Biochemist: What is the target, and where does the binder sit?

Structural biologist: It is Ave from Flustrina, possibly just one domain, and a nanobody is modelled against a mostly helical patch. All structures and binding outcomes here are computed predictions, not measurements.

Biochemist: Here are the sequences, each numbered sequentially, without antibody numbering.

Target: MDSNQKRKSKLKPLHLWSVDDVLHWLRKHIGEGYYIAYGNTFKEHAITGRTLKRLNESGLIRMGMKNRQHRVDLLAKISVLKIKSDVVELQSVVPTSSSTST

Starting nanobody: QVKLEESGGGSVQTGGSLRLTCAASGRISDDYVMGWFRQAPGKEREFVSGILWSDGNTGYADSVKGRFTISRDNAKNTVDLQMNSLKPEDTAIYYCAAAPIPGFSGRSSDIAYWGQGTQVTVSS

The two are predicted to dock like this:
Amino acid sequence: MDSNQKRKSKLKPLHLWSVDDVLHWLRKHIGEGYYIAYGNTFKEHAITGRTLKRLNESGLIRMGMKNRQHRVDLLAKISVLKIKSDVVELQSVVPTSSSTST
Amino acid sequence: QVKLEESGGGSVQTGGSLRLTCAASGRISDDYVMGWFRQAPGKEREFVSGILWSDGNTGYADSVKGRFTISRDNAKNTVDLQMNSLKPEDTAIYYCAAAPIPGFSGRSSDIAYWGQGTQVTVSS
Repeated sequence: MDSNQKRKSKLKPLHLWSVDDVLHWLRKHIGEGYYIAYGNTFKEHAITGRTLKRLNESGLIRMGMKNRQHRVDLLAKISVLKIKSDVVELQSVVPTSSSTST
Repeated sequence: QVKLEESGGGSVQTGGSLRLTCAASGRISDDYVMGWFRQAPGKEREFVSGILWSDGNTGYADSVKGRFTISRDNAKNTVDLQMNSLKPEDTAIYYCAAAPIPGFSGRSSDIAYWGQGTQVTVSS
């Protein structure tokens, strides 16, 4: 029940994610280690899903993320999230022909 | 290689306090979280608290937030857990743990180094 509700809540388009949605993703889907290291940083910089989609290495450096390997790793994980979000959006716009479309 | 040894466990009444210390032998990478897991009878080991060795940033499980305080002393190579307002549900074996930041999801399976554990018992 709870995991399904969280999954449905986290499957909404990434650009609609609040700061709290991003922090939840960071903690529960990326991990406690990165959450301890950078959770407060993400909160203080008000990183929404829209901001997360636009983050690059320069952005992470400006936020104070000193470790290059962490920046590279986190950007890869953000890219995976973007792809998953795009797939969910495409699935929601392609209904079957036998459904209620007109 | 890193060896971890816990001390400070014991018995206390509800509302009491205990302080656990974990002494590390060997170098701890700046890229590590050090901290504590606990295992209550019949339950899996669960994350309690962690501290980033380099910056001192801390994290806490929701069940202990506001009651437990983690701290580190890089010169002594130790991590302490101050446990206040203890409840019977805090009764567990407490394990010192260390893991690199990448790949630590909060699960016991991600831990690179474990201590042997110290018993904490909170009576009603």

What does F104G do in the nanobody's CDR3?

Structural biologist: Predicted affinity decreases sharply. Phe104 lies against the target's Glu32 and Gly33 and hydrogen-bonds to their backbone. With glycine, the model finds no reliable pose. Losing the ring and loosening the loop probably both matter.

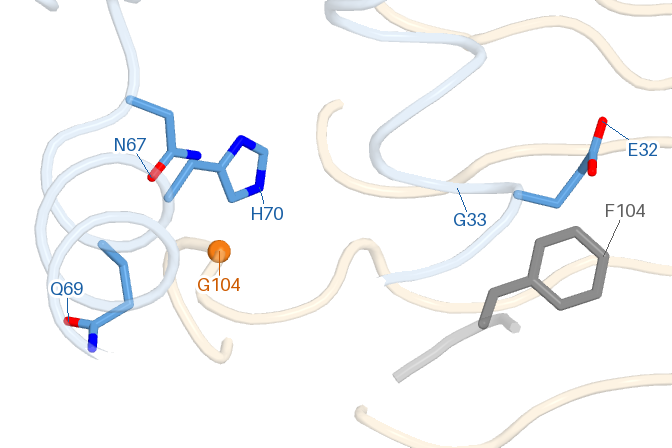
F104G overlaid on the earlier pose near Glu32, Gly33 and His70, with the old side chain gray, the new one orange and target residues blue. Dashes in these pictures mark polar contacts in a single prediction; the text follows the consensus of the predictions, so the two can differ.

Biochemist: And S105T, next door?

Structural biologist: It is predicted to improve binding, giving a new best design so far. Threonine keeps serine's backbone hydrogen bond to the target's Glu32, and the binder's Leu52 gains contact with target Ile36. The branched side chain may steady the loop.

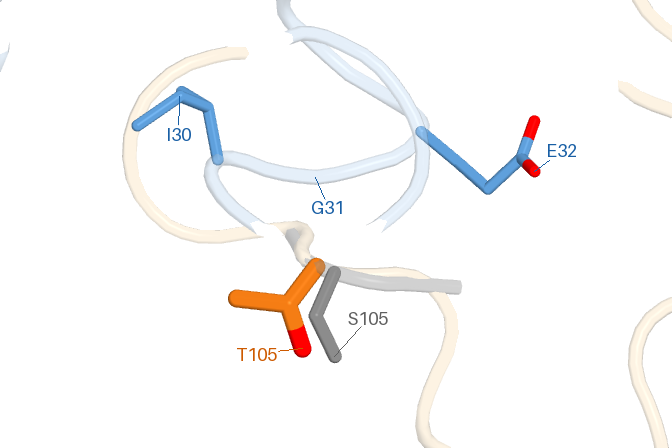
S105T beside the target's Ile30, Gly31 and Glu32.

Biochemist: With Thr105 in place, what about F104R?

Structural biologist: That mutant is far less likely to bind, by the model. Phenylalanine's packing on the target's Glu32 and Gly33 and its backbone bond to Gly33 disappear. The pose changes, and arginine finds no lasting partner, despite its charge complementing glutamate.

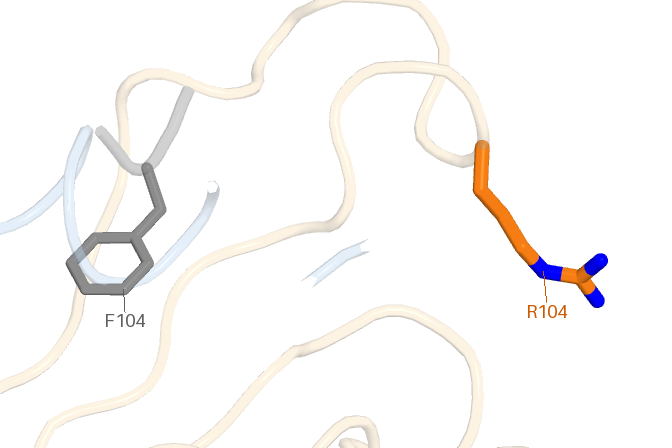
F104R with the old binder overlaid on the new pose, and no target residue close enough to draw.

Biochemist: How does T105W fare?

Structural biologist: It is a much poorer predicted binder. Threonine bonds to the backbone of target Glu32, whereas tryptophan leaves no credible docking arrangement. Its bulk probably obstructs that close approach.

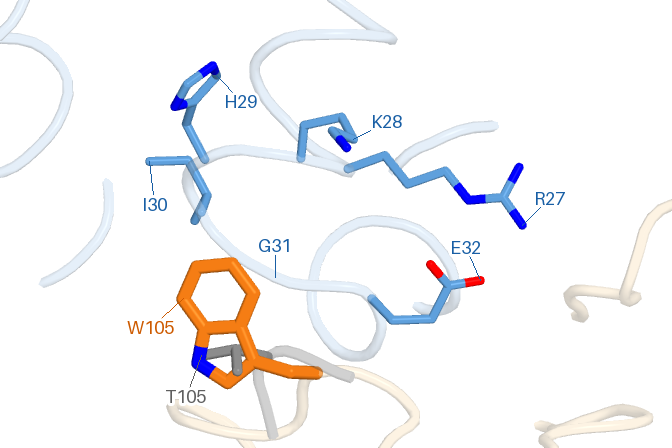
T105W near the target's Arg27 through Glu32.

Biochemist: What about I101V, also in CDR3?

Structural biologist: Predicted affinity increases, and this becomes the best design so far. Valine keeps isoleucine's contacts with the target's Gly33, Tyr34 and His70 and adds Ala37. The shorter branch may fit more snugly, although binder Asp31 loses its hydrogen bond to His70, Leu52 leaves Ile36, and Phe104 stops packing against Glu32.

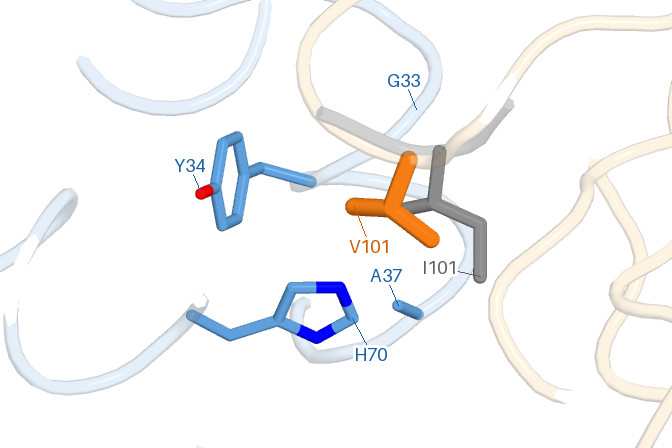
I101V among the target's Gly33, Tyr34, Ala37 and His70.

Biochemist: And V101A, from there?

Structural biologist: The model makes binding much less likely. Of valine's target partners, alanine reaches only Gly33, and neighbouring Pro102 loses target His70. Despite some new contacts elsewhere, a lone methyl seems too small for this spot.

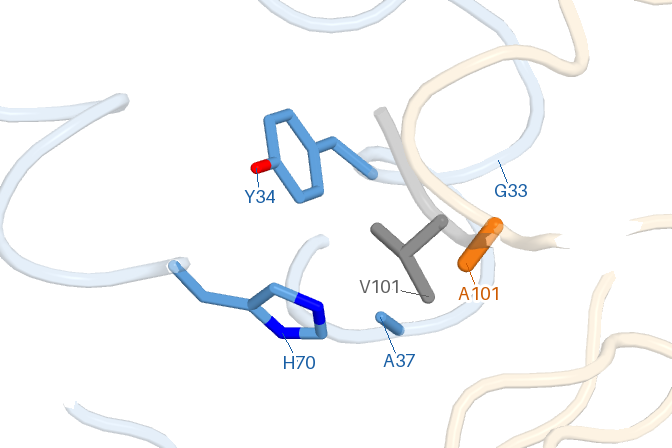
V101A with the target's Gly33, Tyr34, Ala37 and His70.

Biochemist: What does G59Y do in CDR2?

Structural biologist: It is predicted to impair binding severely. Glycine only grazes target Ile36, while tyrosine presses against Tyr35 and Ile36, and the pose shifts. New contacts form, but the binder's Phe47 leaves Glu32, Asn57 leaves Ile36, and Tyr60 loses its backbone hydrogen bond to Arg27. The ring probably wedges the partners out of register.

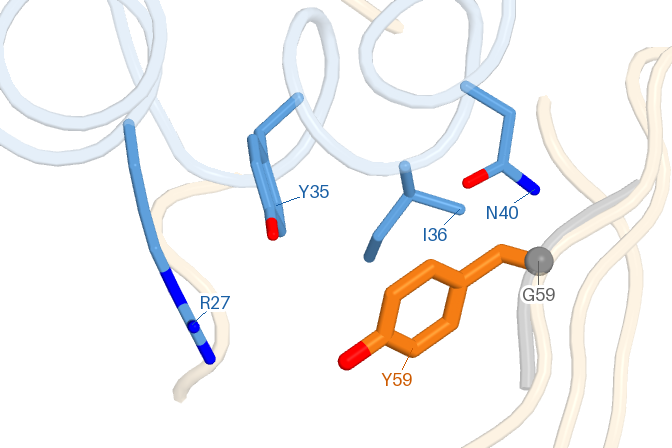
G59Y near the target's Arg27, Tyr35 and Ile36, with the old binder overlaid on the new pose.

Biochemist: How about G103S in CDR3?

Structural biologist: This is a better predicted binder, so Ser103 joins Val101 and Thr105 in the best design so far. Neither glycine nor serine holds a stable contact with the target, so contacts don't explain the gain. Serine might restrict the loop's flexibility.

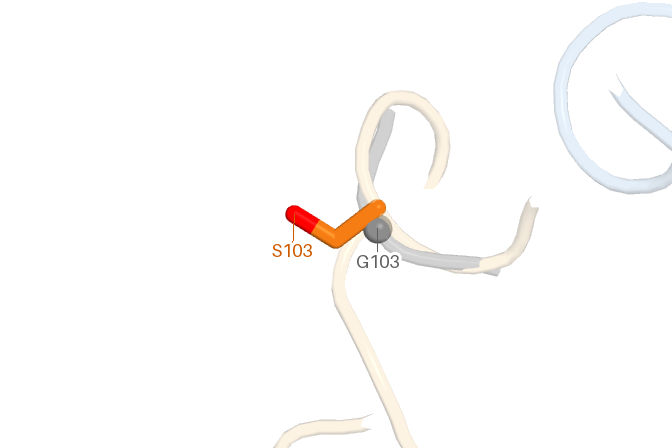
G103S, with no target residue close enough to draw.

Biochemist: And P102L, beside it?

Structural biologist: Predicted affinity decreases steeply. Leucine keeps proline's contacts with the target's Tyr34 and His70 and also reaches Asp73. A greasy group suits that carboxylate poorly, and the loop may miss proline's rigidity.

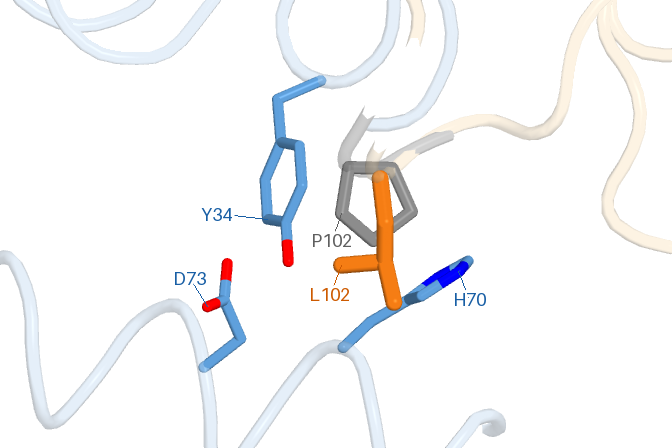
P102L against the target's Tyr34, His70 and Asp73.

Biochemist: What happens with G50I in CDR2?

Structural biologist: Binding becomes far less likely, by the model. Isoleucine rests against target Ile36, which glycine only brushes, and binder Phe104 gains packing on Glu32 and Gly33. However, binder Asp62 loses its salt bridge to Arg27, and Val101 leaves Ala37. The added bulk seems to unsettle the wider interface.

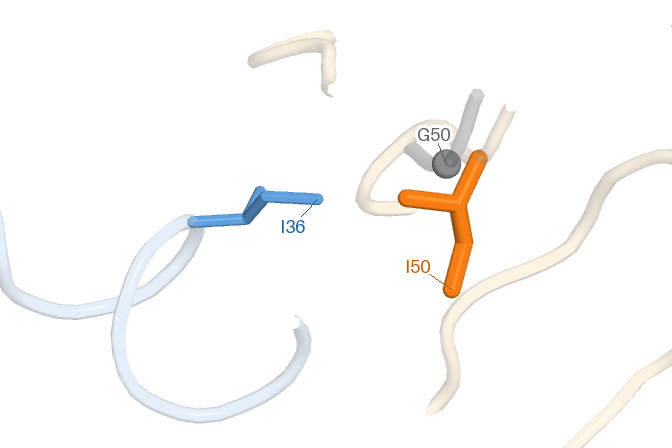
G50I beside the target's Ile36.

Biochemist: What does F104R do now that Val101 and Ser103 are present?

Structural biologist: It is again a far poorer predicted binder. The backbone bond to target Gly33 goes, the nanobody docks differently, and arginine makes no persistent contact. An arginine backbone could form the same bond, so the phenyl ring probably helps position the loop.

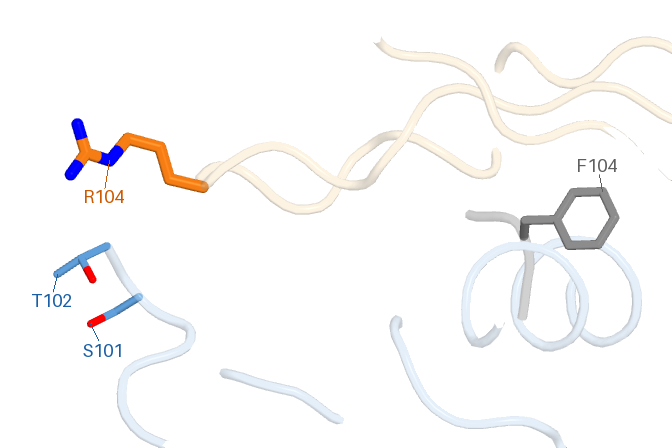
F104R near the target's Ser101 and Thr102, with the old binder overlaid on the new pose.

Biochemist: And T58K in CDR2?

Structural biologist: Predicted affinity is essentially unchanged, so Thr58 stays. Both residues merely skim target Ile36, suggesting that this side chain contributes little.

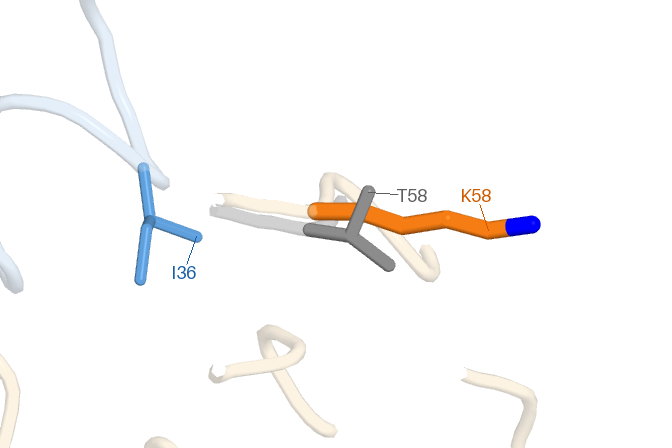
T58K near the target's Ile36.

Biochemist: What about G59V?

Structural biologist: A large decrease in affinity is predicted. Like tyrosine, valine turns glycine's faint touch on target Ile36 into packing against Tyr35 and Ile36. This time the salt bridge between binder Asp62 and target Arg27 breaks. Even a modest branch appears to crowd this spot.

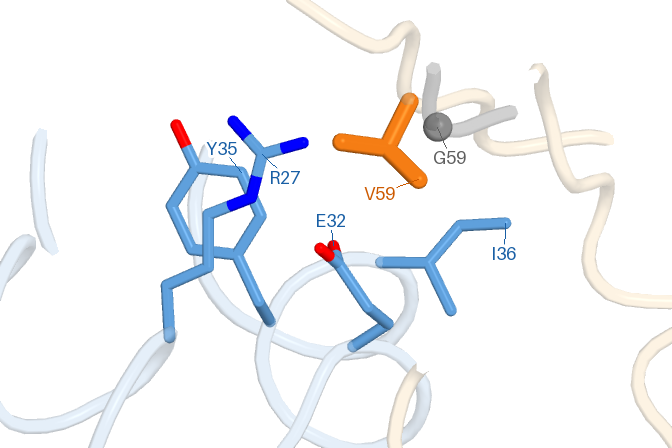
G59V with the target's Arg27, Glu32, Tyr35 and Ile36.

Biochemist: How does V33R in CDR1 fare?

Structural biologist: It is much less likely to bind, by the model. Valine lightly touches the target's Gly33 and Ile36, and with arginine no dependable pose emerges. A long, charged side chain probably cannot fit against that nonpolar surface.

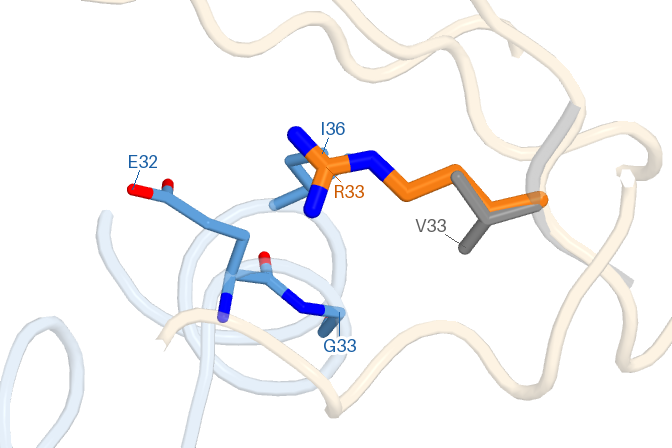
V33R overlaid on the earlier pose near the target's Glu32, Gly33 and Ile36.

Biochemist: And L52W in CDR2?

Structural biologist: The mutation is predicted to impair binding greatly. Tryptophan keeps leucine's contact with target Ala37 and adds Tyr38, while binder Phe47 gains Ile36. Those additions don't explain the decline, though the large ring may fit awkwardly.

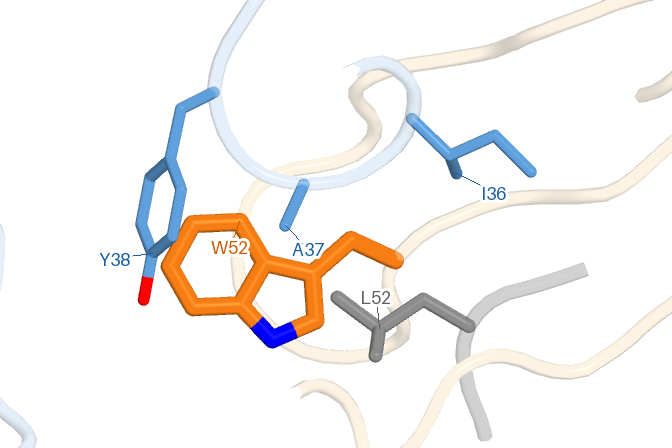
L52W beside the target's Ile36, Ala37 and Tyr38.

Biochemist: What does P102R do?

Structural biologist: It makes a much poorer predicted binder. Proline sits against the target's Tyr34 and His70, but arginine retains only Tyr34. Since leucine keeps His70 and also fares badly, the likelier shared cause is the loss of proline's compact, rigid ring.

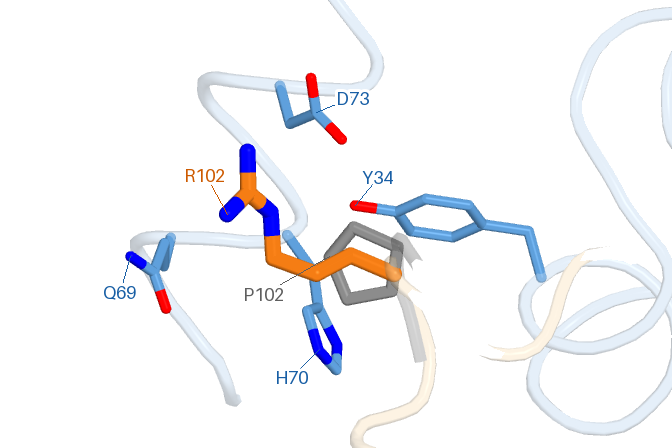
P102R near the target's Tyr34, His70 and Asp73.

Biochemist: And T105Y?

Structural biologist: Predicted affinity decreases greatly. Tyrosine lies against the target's Ile30 and Gly31 but gives up threonine's backbone bond to Glu32. New packing by binder Phe47 and Phe104 does not compensate. As with tryptophan, an aromatic ring seems too big here.

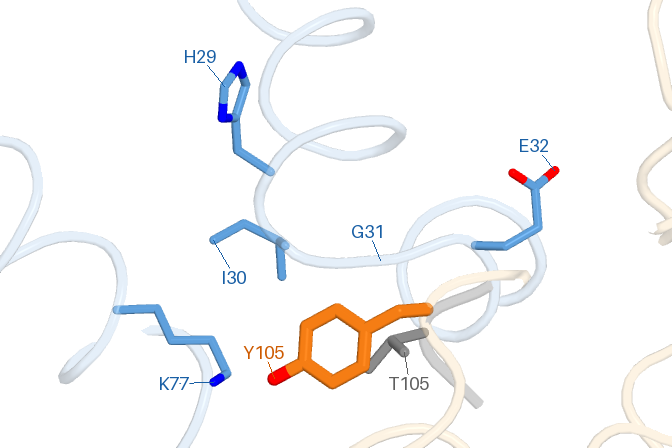
T105Y beside the target's Ile30, Gly31 and Glu32.

Biochemist: Which design comes out best overall?

Structural biologist: The one carrying I101V, G103S and S105T. It is a far better predicted binder than the starting nanobody, with a confidently modelled interface.

Final nanobody: QVKLEESGGGSVQTGGSLRLTCAASGRISDDYVMGWFRQAPGKEREFVSGILWSDGNTGYADSVKGRFTISRDNAKNTVDLQMNSLKPEDTAIYYCAAAPVPSFTGRSSDIAYWGQGTQVTVSS

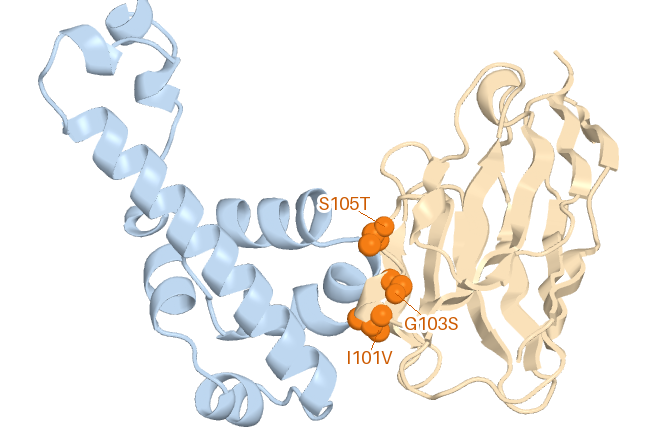
The final complex, with the target pale blue, the binder pale orange and the side chains changed by I101V, G103S and S105T as orange spheres.

Biochemist: So what does this target want from a binder?

Structural biologist: The predictions favor a closely fitted CDR3. That means medium-sized, branched Val101 against the target's Gly33, Tyr34, Ala37 and His70, and rigid Pro102 against Tyr34 and His70. Aromatic Phe104 and compact Thr105 bond through their backbones to Gly33 and Glu32 respectively, while Ser103 is favored without direct contact.

In CDR2, Leu52 covers target Ala37, and Asn57 meets Ile36 and hydrogen-bonds to the Ala37 backbone. In the framework, Phe47 rests on target Glu32, while Tyr60's backbone and acidic Asp62 hold Arg27.

The predictions also favor keeping glycine at binder positions 50 and 59. They argue against large rings at 52 and 105, arginine at 33, trimming 101 to alanine, and replacing Pro102 or Phe104. On this surface, extra packing often accompanies poorer predicted binding, so preserving the backbone bonds and the salt bridge looks more useful than adding bulk.